Student: An arginine on one strand of the target, GTP pyrophosphokinase YwaC, meets both an aspartate and a tryptophan of our starting nanobody.

The target sequence is: MKRKKVKSIKQLGNTGTQLEKEVAAMEEAMKQHNIEENCQKLIDGLMPQIKDMERTLYGTYHRNIIEYSTSRIKTPESIVEKLHRKNREVSLNKAIETLRDLAGIRIICSFQDDVYRVAGAIKKLPGYELVKEKNYITKPKSSGYRSIHLILRPTKTTSNIKCIEVQVRSAAMNYWAILEHQLCYKNEKKRAERIRKELKECAIDIAKIDKKMLKLRKEIEKI

The nanobody starts as: EVQLVESGGGLVQPGGSLRLSCTTSTSLLRFPAMGWYRQAPGKQRELVASITLFGGTKYADSMKGRFTISRDNARNTVFLEMNNLTTEDTAVYYCNAYEADRDWPGQNYWGQGTQVTVSS

Modelled complex:
């Protein structure tokens, strides 16, 4: 039976065999074209500068501005899922052409103003240019997700992987993202909808607390 | 850099008990799941027990009733209480922390391991 191409992996439902074939093909294509190595080179180029920034910010403000940073390379599964969600051809070429987050770095900051401080410093890093900025603090995702996403491109590269995504979050924003993942993962649709609504309300409350803690820190610093 | 430090291993007689501890360099709230794995000489690493952020636990079938995993978020520590130990429990026990959210596939962190030896 011939089927129309579906827009997302969730809509495939009973066609999990097609998904498995797409993921296997993506994995093989990624190996053939050294995608992980090229993504790792982008990470290795940027991460030391973030570590230097962490030390510099600590010296300037006399407290941890950055709590930690981490990195990842997008998996074949995640690439296939994202291409389906975006209604795009499922191929490595389309992924390279249209996805900017194959290589990713995440930075967790103590307070919300630290998020903006770090994002600002990243935009000034030598050897990189800002391709795009998404401010999910002022415009949260419908789920309640809050973060700043920066897409950077090295000013000099011959690699087919040209962009790296940097996510900057406060500790409170990150805690919510972890909880949302834990609670919504694998839940039935009906129960997940109610839980997602309550998690969105929690995201709003956590954002208020995040701002309040920031205000208290600033008051203490004036003493 | 995430650091996991195991302690509490050692030599114990059959039927004895041990309590393993795993202390992290960062908040346990960062990790949706943490757990204990073990590896005996010549065998593959296997799950012993896991615990989620909200206290949900899972145990390998052979460990049910003998082992208890728990967590103390204030001390950034996960525990494994092992009772009624047998020589087949002799292994290196590894702490594991699992980090993931919707946008990022899971990433595992491992400790250096602590030796548990059950012998007469």

How do they fit together?

Tutor: That is target Arg106, numbering each chain sequentially rather than by an antibody scheme. The binder's CDR3 reaches the strands around it, while CDR2 and part of CDR1 lie against a helix bearing target Ile178, Leu179 and Gln182. All the structures and binding effects we discuss are computed predictions, not measurements.

Student: What does T52D do in the binder's CDR2?

Tutor: It is predicted to be tolerated, with no gain. Threonine and aspartate both merely graze target Gln182, so the added charge seems to find no partner. The starting design remains the reference, meaning the best so far, on which each new design is built.

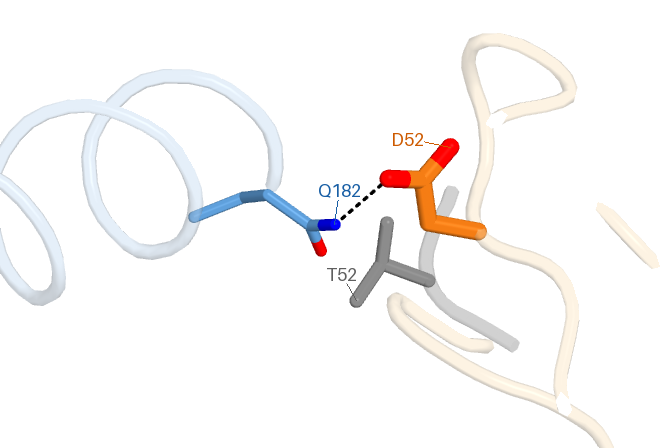
T52D is shown beside target Gln182, with the old side chain gray, the new one orange and the target blue. Here and below, any dashes link polar atoms that lie close in one sampled model; the discussion ignores those that don't recur across predictions.

Student: And W104D, in CDR3?

Tutor: The predicted effect is negative. Binder Trp104 rests against target Thr70, Ser71, Arg72, Gly104, Ile105 and Arg106, and with aspartate the nanobody cannot be placed reliably. A small, charged group probably cannot replace a broad ring covering these strands.

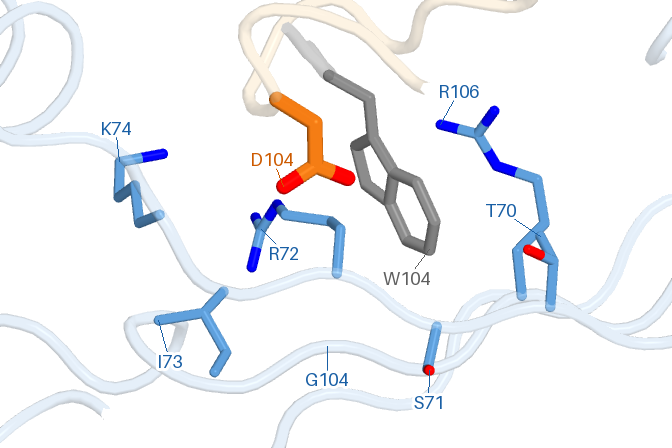
W104D is overlaid on the earlier pose, near target Thr70, Arg72 and Arg106.

Student: What about serine at position 52, T52S?

Tutor: It scores level with the reference and is not kept. The faint contact with target Gln182 disappears, which suggests that threonine's methyl group contributes little here.

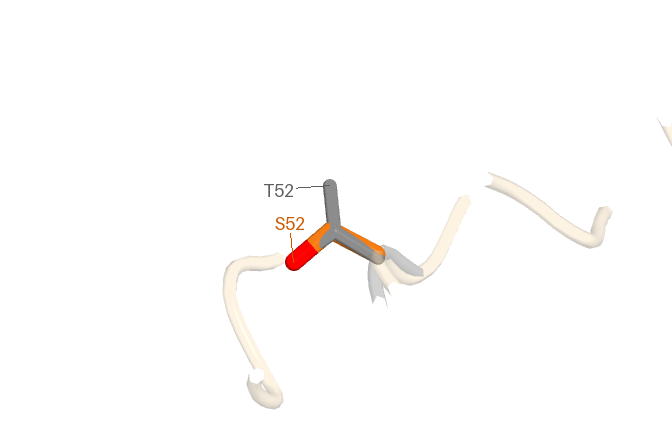
T52S is shown with the old binder overlaid on the new pose.

Student: And serine next door, L53S?

Tutor: That swap is predicted to weaken binding. Binder Leu53 sits against target Leu179, whereas the serine design has no dependable binding geometry. A short polar side chain likely leaves this hydrophobic stretch of helix uncovered.

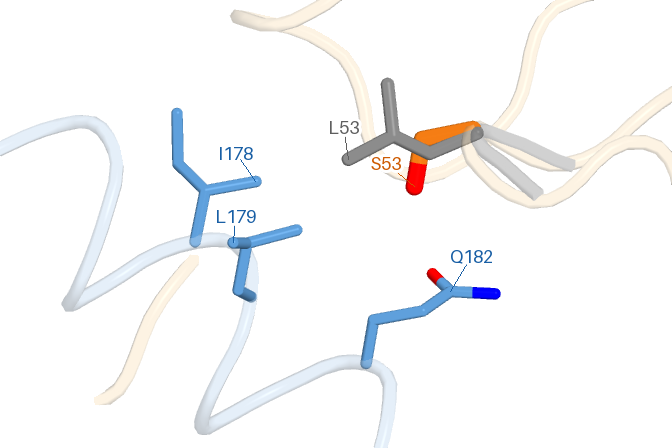
L53S is overlaid on the earlier pose, beside target Ile178, Leu179 and Gln182.

Student: How does D103Y fare in CDR3?

Tutor: It is predicted to improve binding and becomes the reference. The aspartate only skims its surroundings, including target Tyr145 and Gln167. Tyrosine lies against target Lys141 and Tyr145, hydrogen-bonds to Ser143, and makes a backbone hydrogen bond to Gln167. Its ring and hydroxyl appear to reach a loop that aspartate is too short to use.

Elsewhere, binder Glu99 gains a salt bridge to target Arg106, and binder Asp101 settles against target His181. Binder Arg30 also comes close to target Arg106, bringing positive charges together.

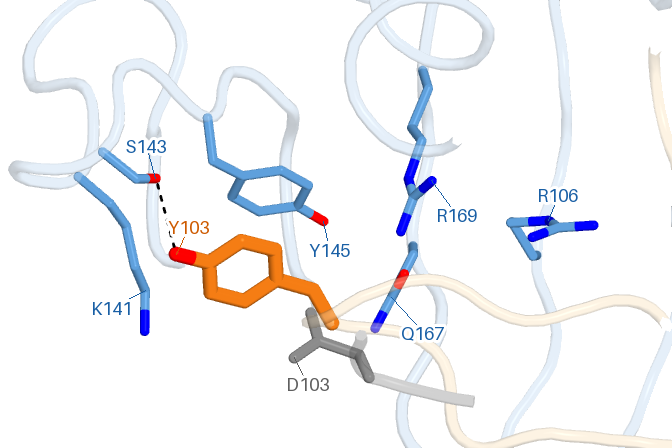
D103Y is shown among target Lys141, Ser143, Tyr145 and Gln167.

Student: With Tyr103 carried forward, what does N108D do?

Tutor: The predicted effect is neutral, so the reference stands. Neither residue at this CDR3 position keeps hold of the target, which may be why the charge makes little difference.

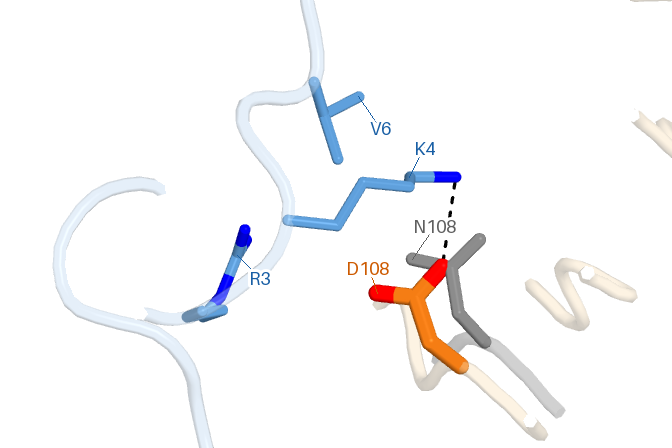
N108D is shown with target Arg3, Lys4 and Val6.

Student: What about Y98R, near the beginning of CDR3?

Tutor: It scores below the reference. Tyrosine only brushes target Arg3, and arginine makes no lasting contact, so the contacts do not explain the drop.

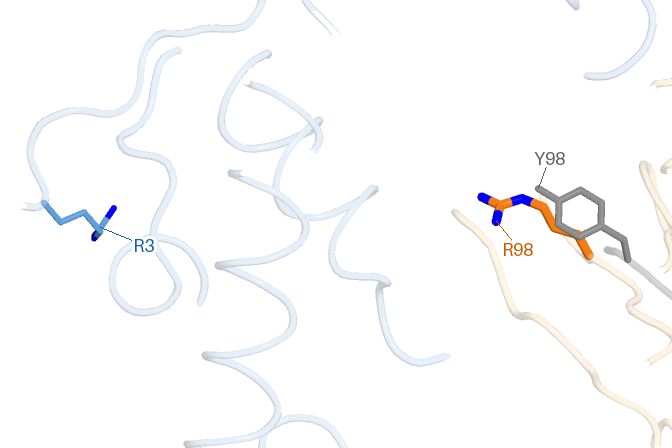
Y98R is shown near target Arg3.

Student: And Y109I, at the loop's other end?

Tutor: It is predicted to be tolerated, though it is not adopted. Isoleucine loses the tyrosine's hydrogen bond to target Thr70 and adds nothing in return. That bond therefore looks dispensable, perhaps because water can satisfy the threonine instead.

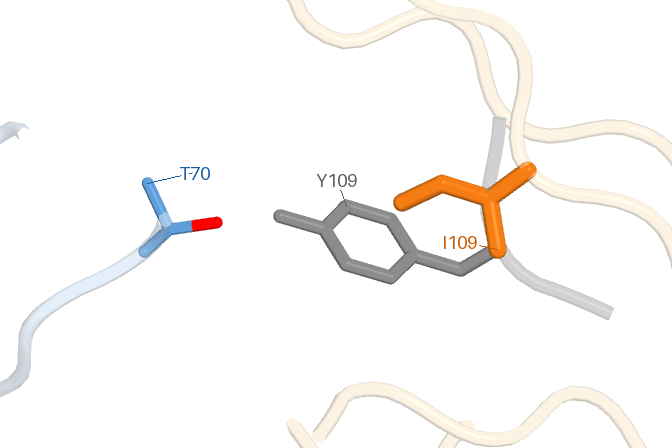
Y109I is shown beside target Thr70.

Student: What happens with D101Y, also in CDR3?

Tutor: It is predicted to be severely damaging. Binder Asp101 forms salt bridges with target Arg106 and Arg169 while fitting against Ala177 and His181. With tyrosine, no convincing complex emerges. The swap removes the charge that complements those arginines, and the ring may also be too bulky for the space.

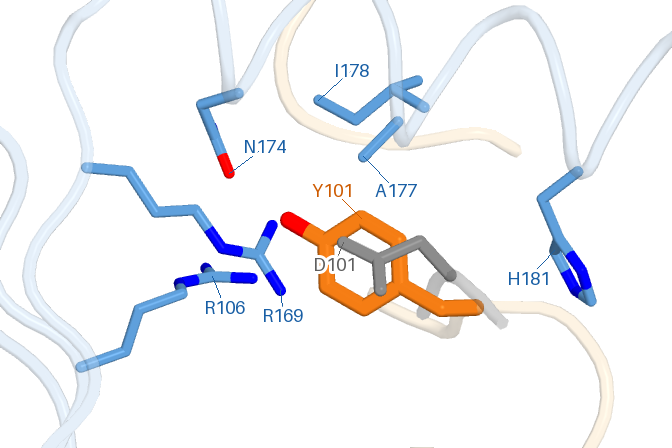
D101Y is overlaid on the earlier pose, among target Arg106, Arg169, Ala177 and His181.

Student: How about a different ring at position 104, W104H?

Tutor: It scores far below the reference. Tryptophan covers its strand patch, now including target Gln167, while the histidine design's placement is uncertain. Taken with W104D, this suggests that the patch needs a large, mostly nonpolar surface, which a smaller, more polar ring cannot supply.

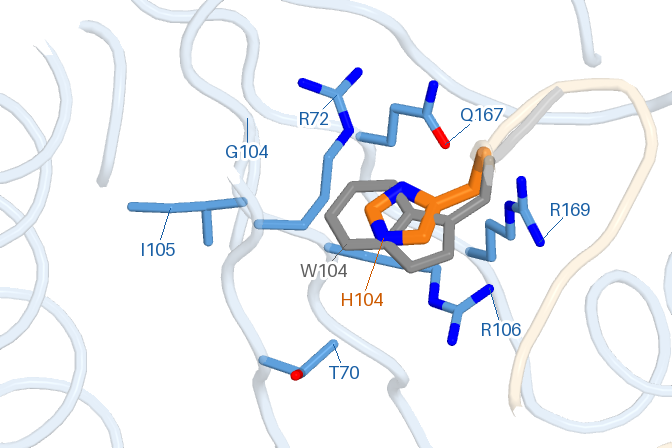
W104H is shown with target Thr70, Arg72, Arg106 and Gln167.

Student: And R102G, in the same loop?

Tutor: It is predicted to impair binding. Binder Arg102 makes a salt bridge with target Glu180, despite lying near the positive Arg196. Glycine is left with only glancing contacts to target Glu180 and His181. Losing the bridge apparently outweighs any relief from repulsion, and glycine may loosen the loop too.

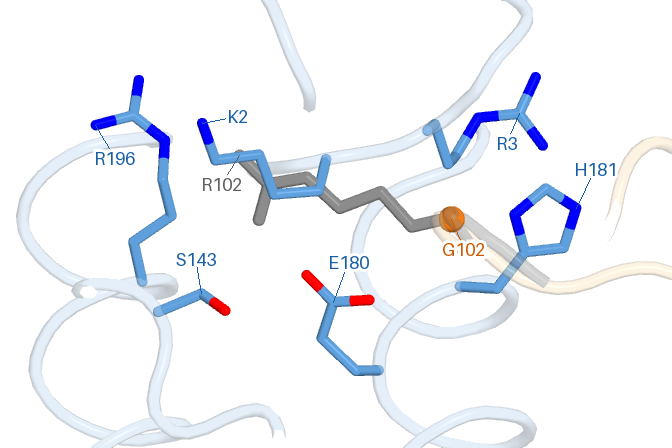
R102G is shown with target Glu180, His181 and Arg196.

Student: What does the paired CDR3 swap Y103G/Q107Y do?

Tutor: The predicted effect is strongly negative. In the reference, binder Tyr103 engages the target loop around Ser143, while binder Gln107 hydrogen-bonds to the backbone of target Ser71 and leans on Arg72. The new design finds no trustworthy position on the target. Removing the ring at 103 is a plausible cause, but neither swap appears alone, so we cannot divide the blame.

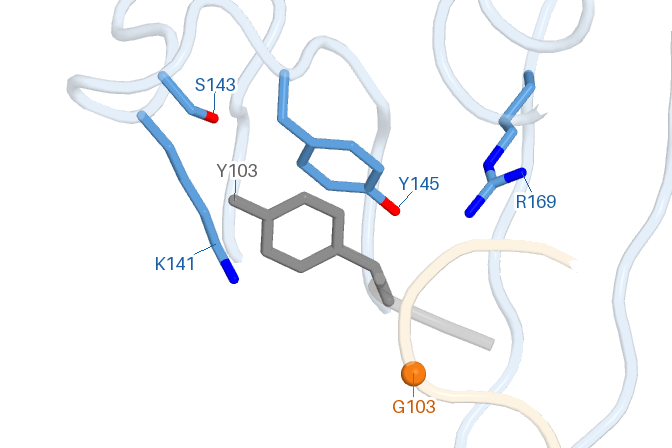
Y103G is shown with target Lys141, Ser143, Tyr145 and Arg169.

Student: Turning to CDR1, what about R30W?

Tutor: It is predicted to be advantageous, and Trp30 joins Tyr103 in the reference. The arginine touches target Tyr68 but sits near the like-charged Arg106. Tryptophan keeps the Tyr68 contact and extends to target Ala171, Tyr175 and Ile178. Wider hydrophobic coverage and less repulsion may both help. Target Tyr68 also gains packing from binder Val2 and Thr26, and a hydrogen bond from binder Glu99.

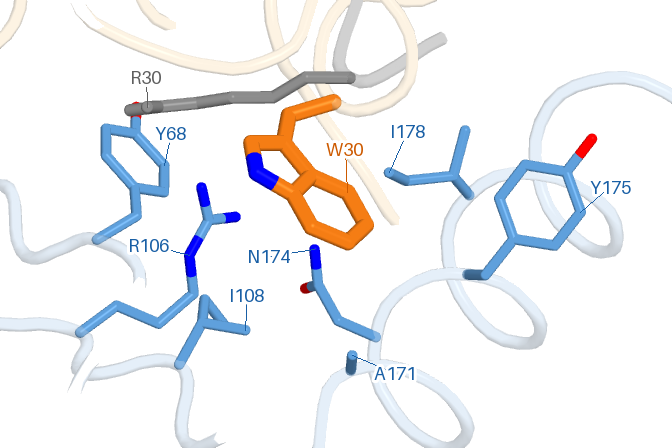
R30W is shown among target Tyr68, Arg106, Ala171, Tyr175 and Ile178.

Student: And P32K/F54L, across CDR1 and CDR2?

Tutor: The pair is predicted to strengthen binding, and both swaps are kept. Like the proline, binder Lys32 contacts target Ile178 and Gln182, but it adds packing and a hydrogen bond to His181, as suits a long chain with a polar tip. Binder Leu54 retains the phenylalanine's contacts with target Leu179, Gln182 and Leu183.

Meanwhile, binder Thr52 gains a hydrogen bond to target Gln182, and binder Trp30 trades target Ile178 for Glu67 and Ile108. Since the swaps arrive together, neither can take the credit alone.

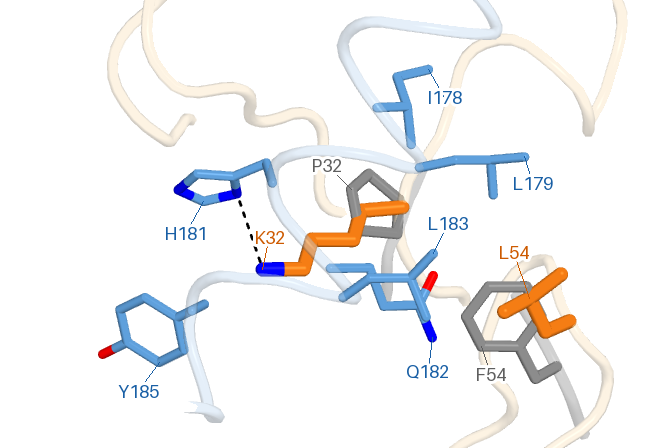
P32K/F54L is shown beside target Ile178, Leu179, His181, Gln182 and Leu183.

Student: Which design is best overall?

Tutor: The one carrying R30W/P32K/F54L/D103Y, which scores far above the start and has a confidently predicted interface.

Its sequence is: EVQLVESGGGLVQPGGSLRLSCTTSTSLLWFKAMGWYRQAPGKQRELVASITLLGGTKYADSMKGRFTISRDNARNTVFLEMNNLTTEDTAVYYCNAYEADRYWPGQNYWGQGTQVTVSS

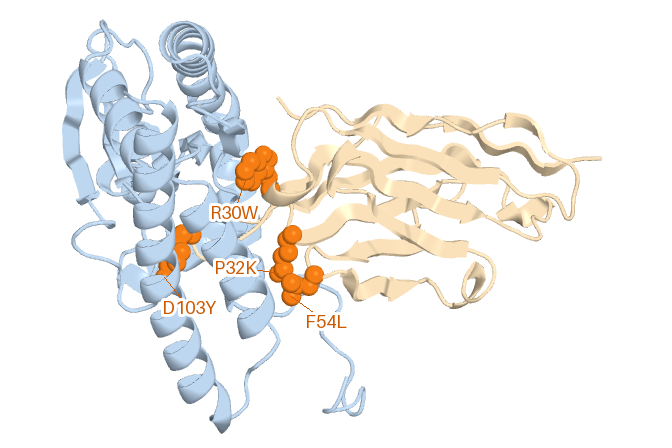
The final complex shows the target in pale blue and the binder in pale orange, with the R30W/P32K/F54L/D103Y side chains as orange spheres.

Student: So what does this target want from a binder?

Tutor: The predictions favor a CDR3 that combines matched charges with large aromatic rings. That means an acid at binder position 101 for target Arg106 and Arg169, arginine at 102 for target Glu180, tyrosine at 103 for the target loop around Tyr145, and tryptophan at 104 across the strands.

Outside CDR3, they favor tryptophan at 30 beside target Tyr68, and hydrophobic side chains at 53 and 54 along the helix, where binder Leu53 ends up against target Tyr175 and Ile178. Binder Lys32 and Leu54 are supported as a pair. Positions 52, 108 and 109 accept the swaps tried, although those at 52 precede its hydrogen bond.

The predictions argue against shrinking binder Trp104, putting a small polar residue at 53, giving up the salt bridges at 101 and 102, combining Gly103 with Tyr107, or placing arginine at 98.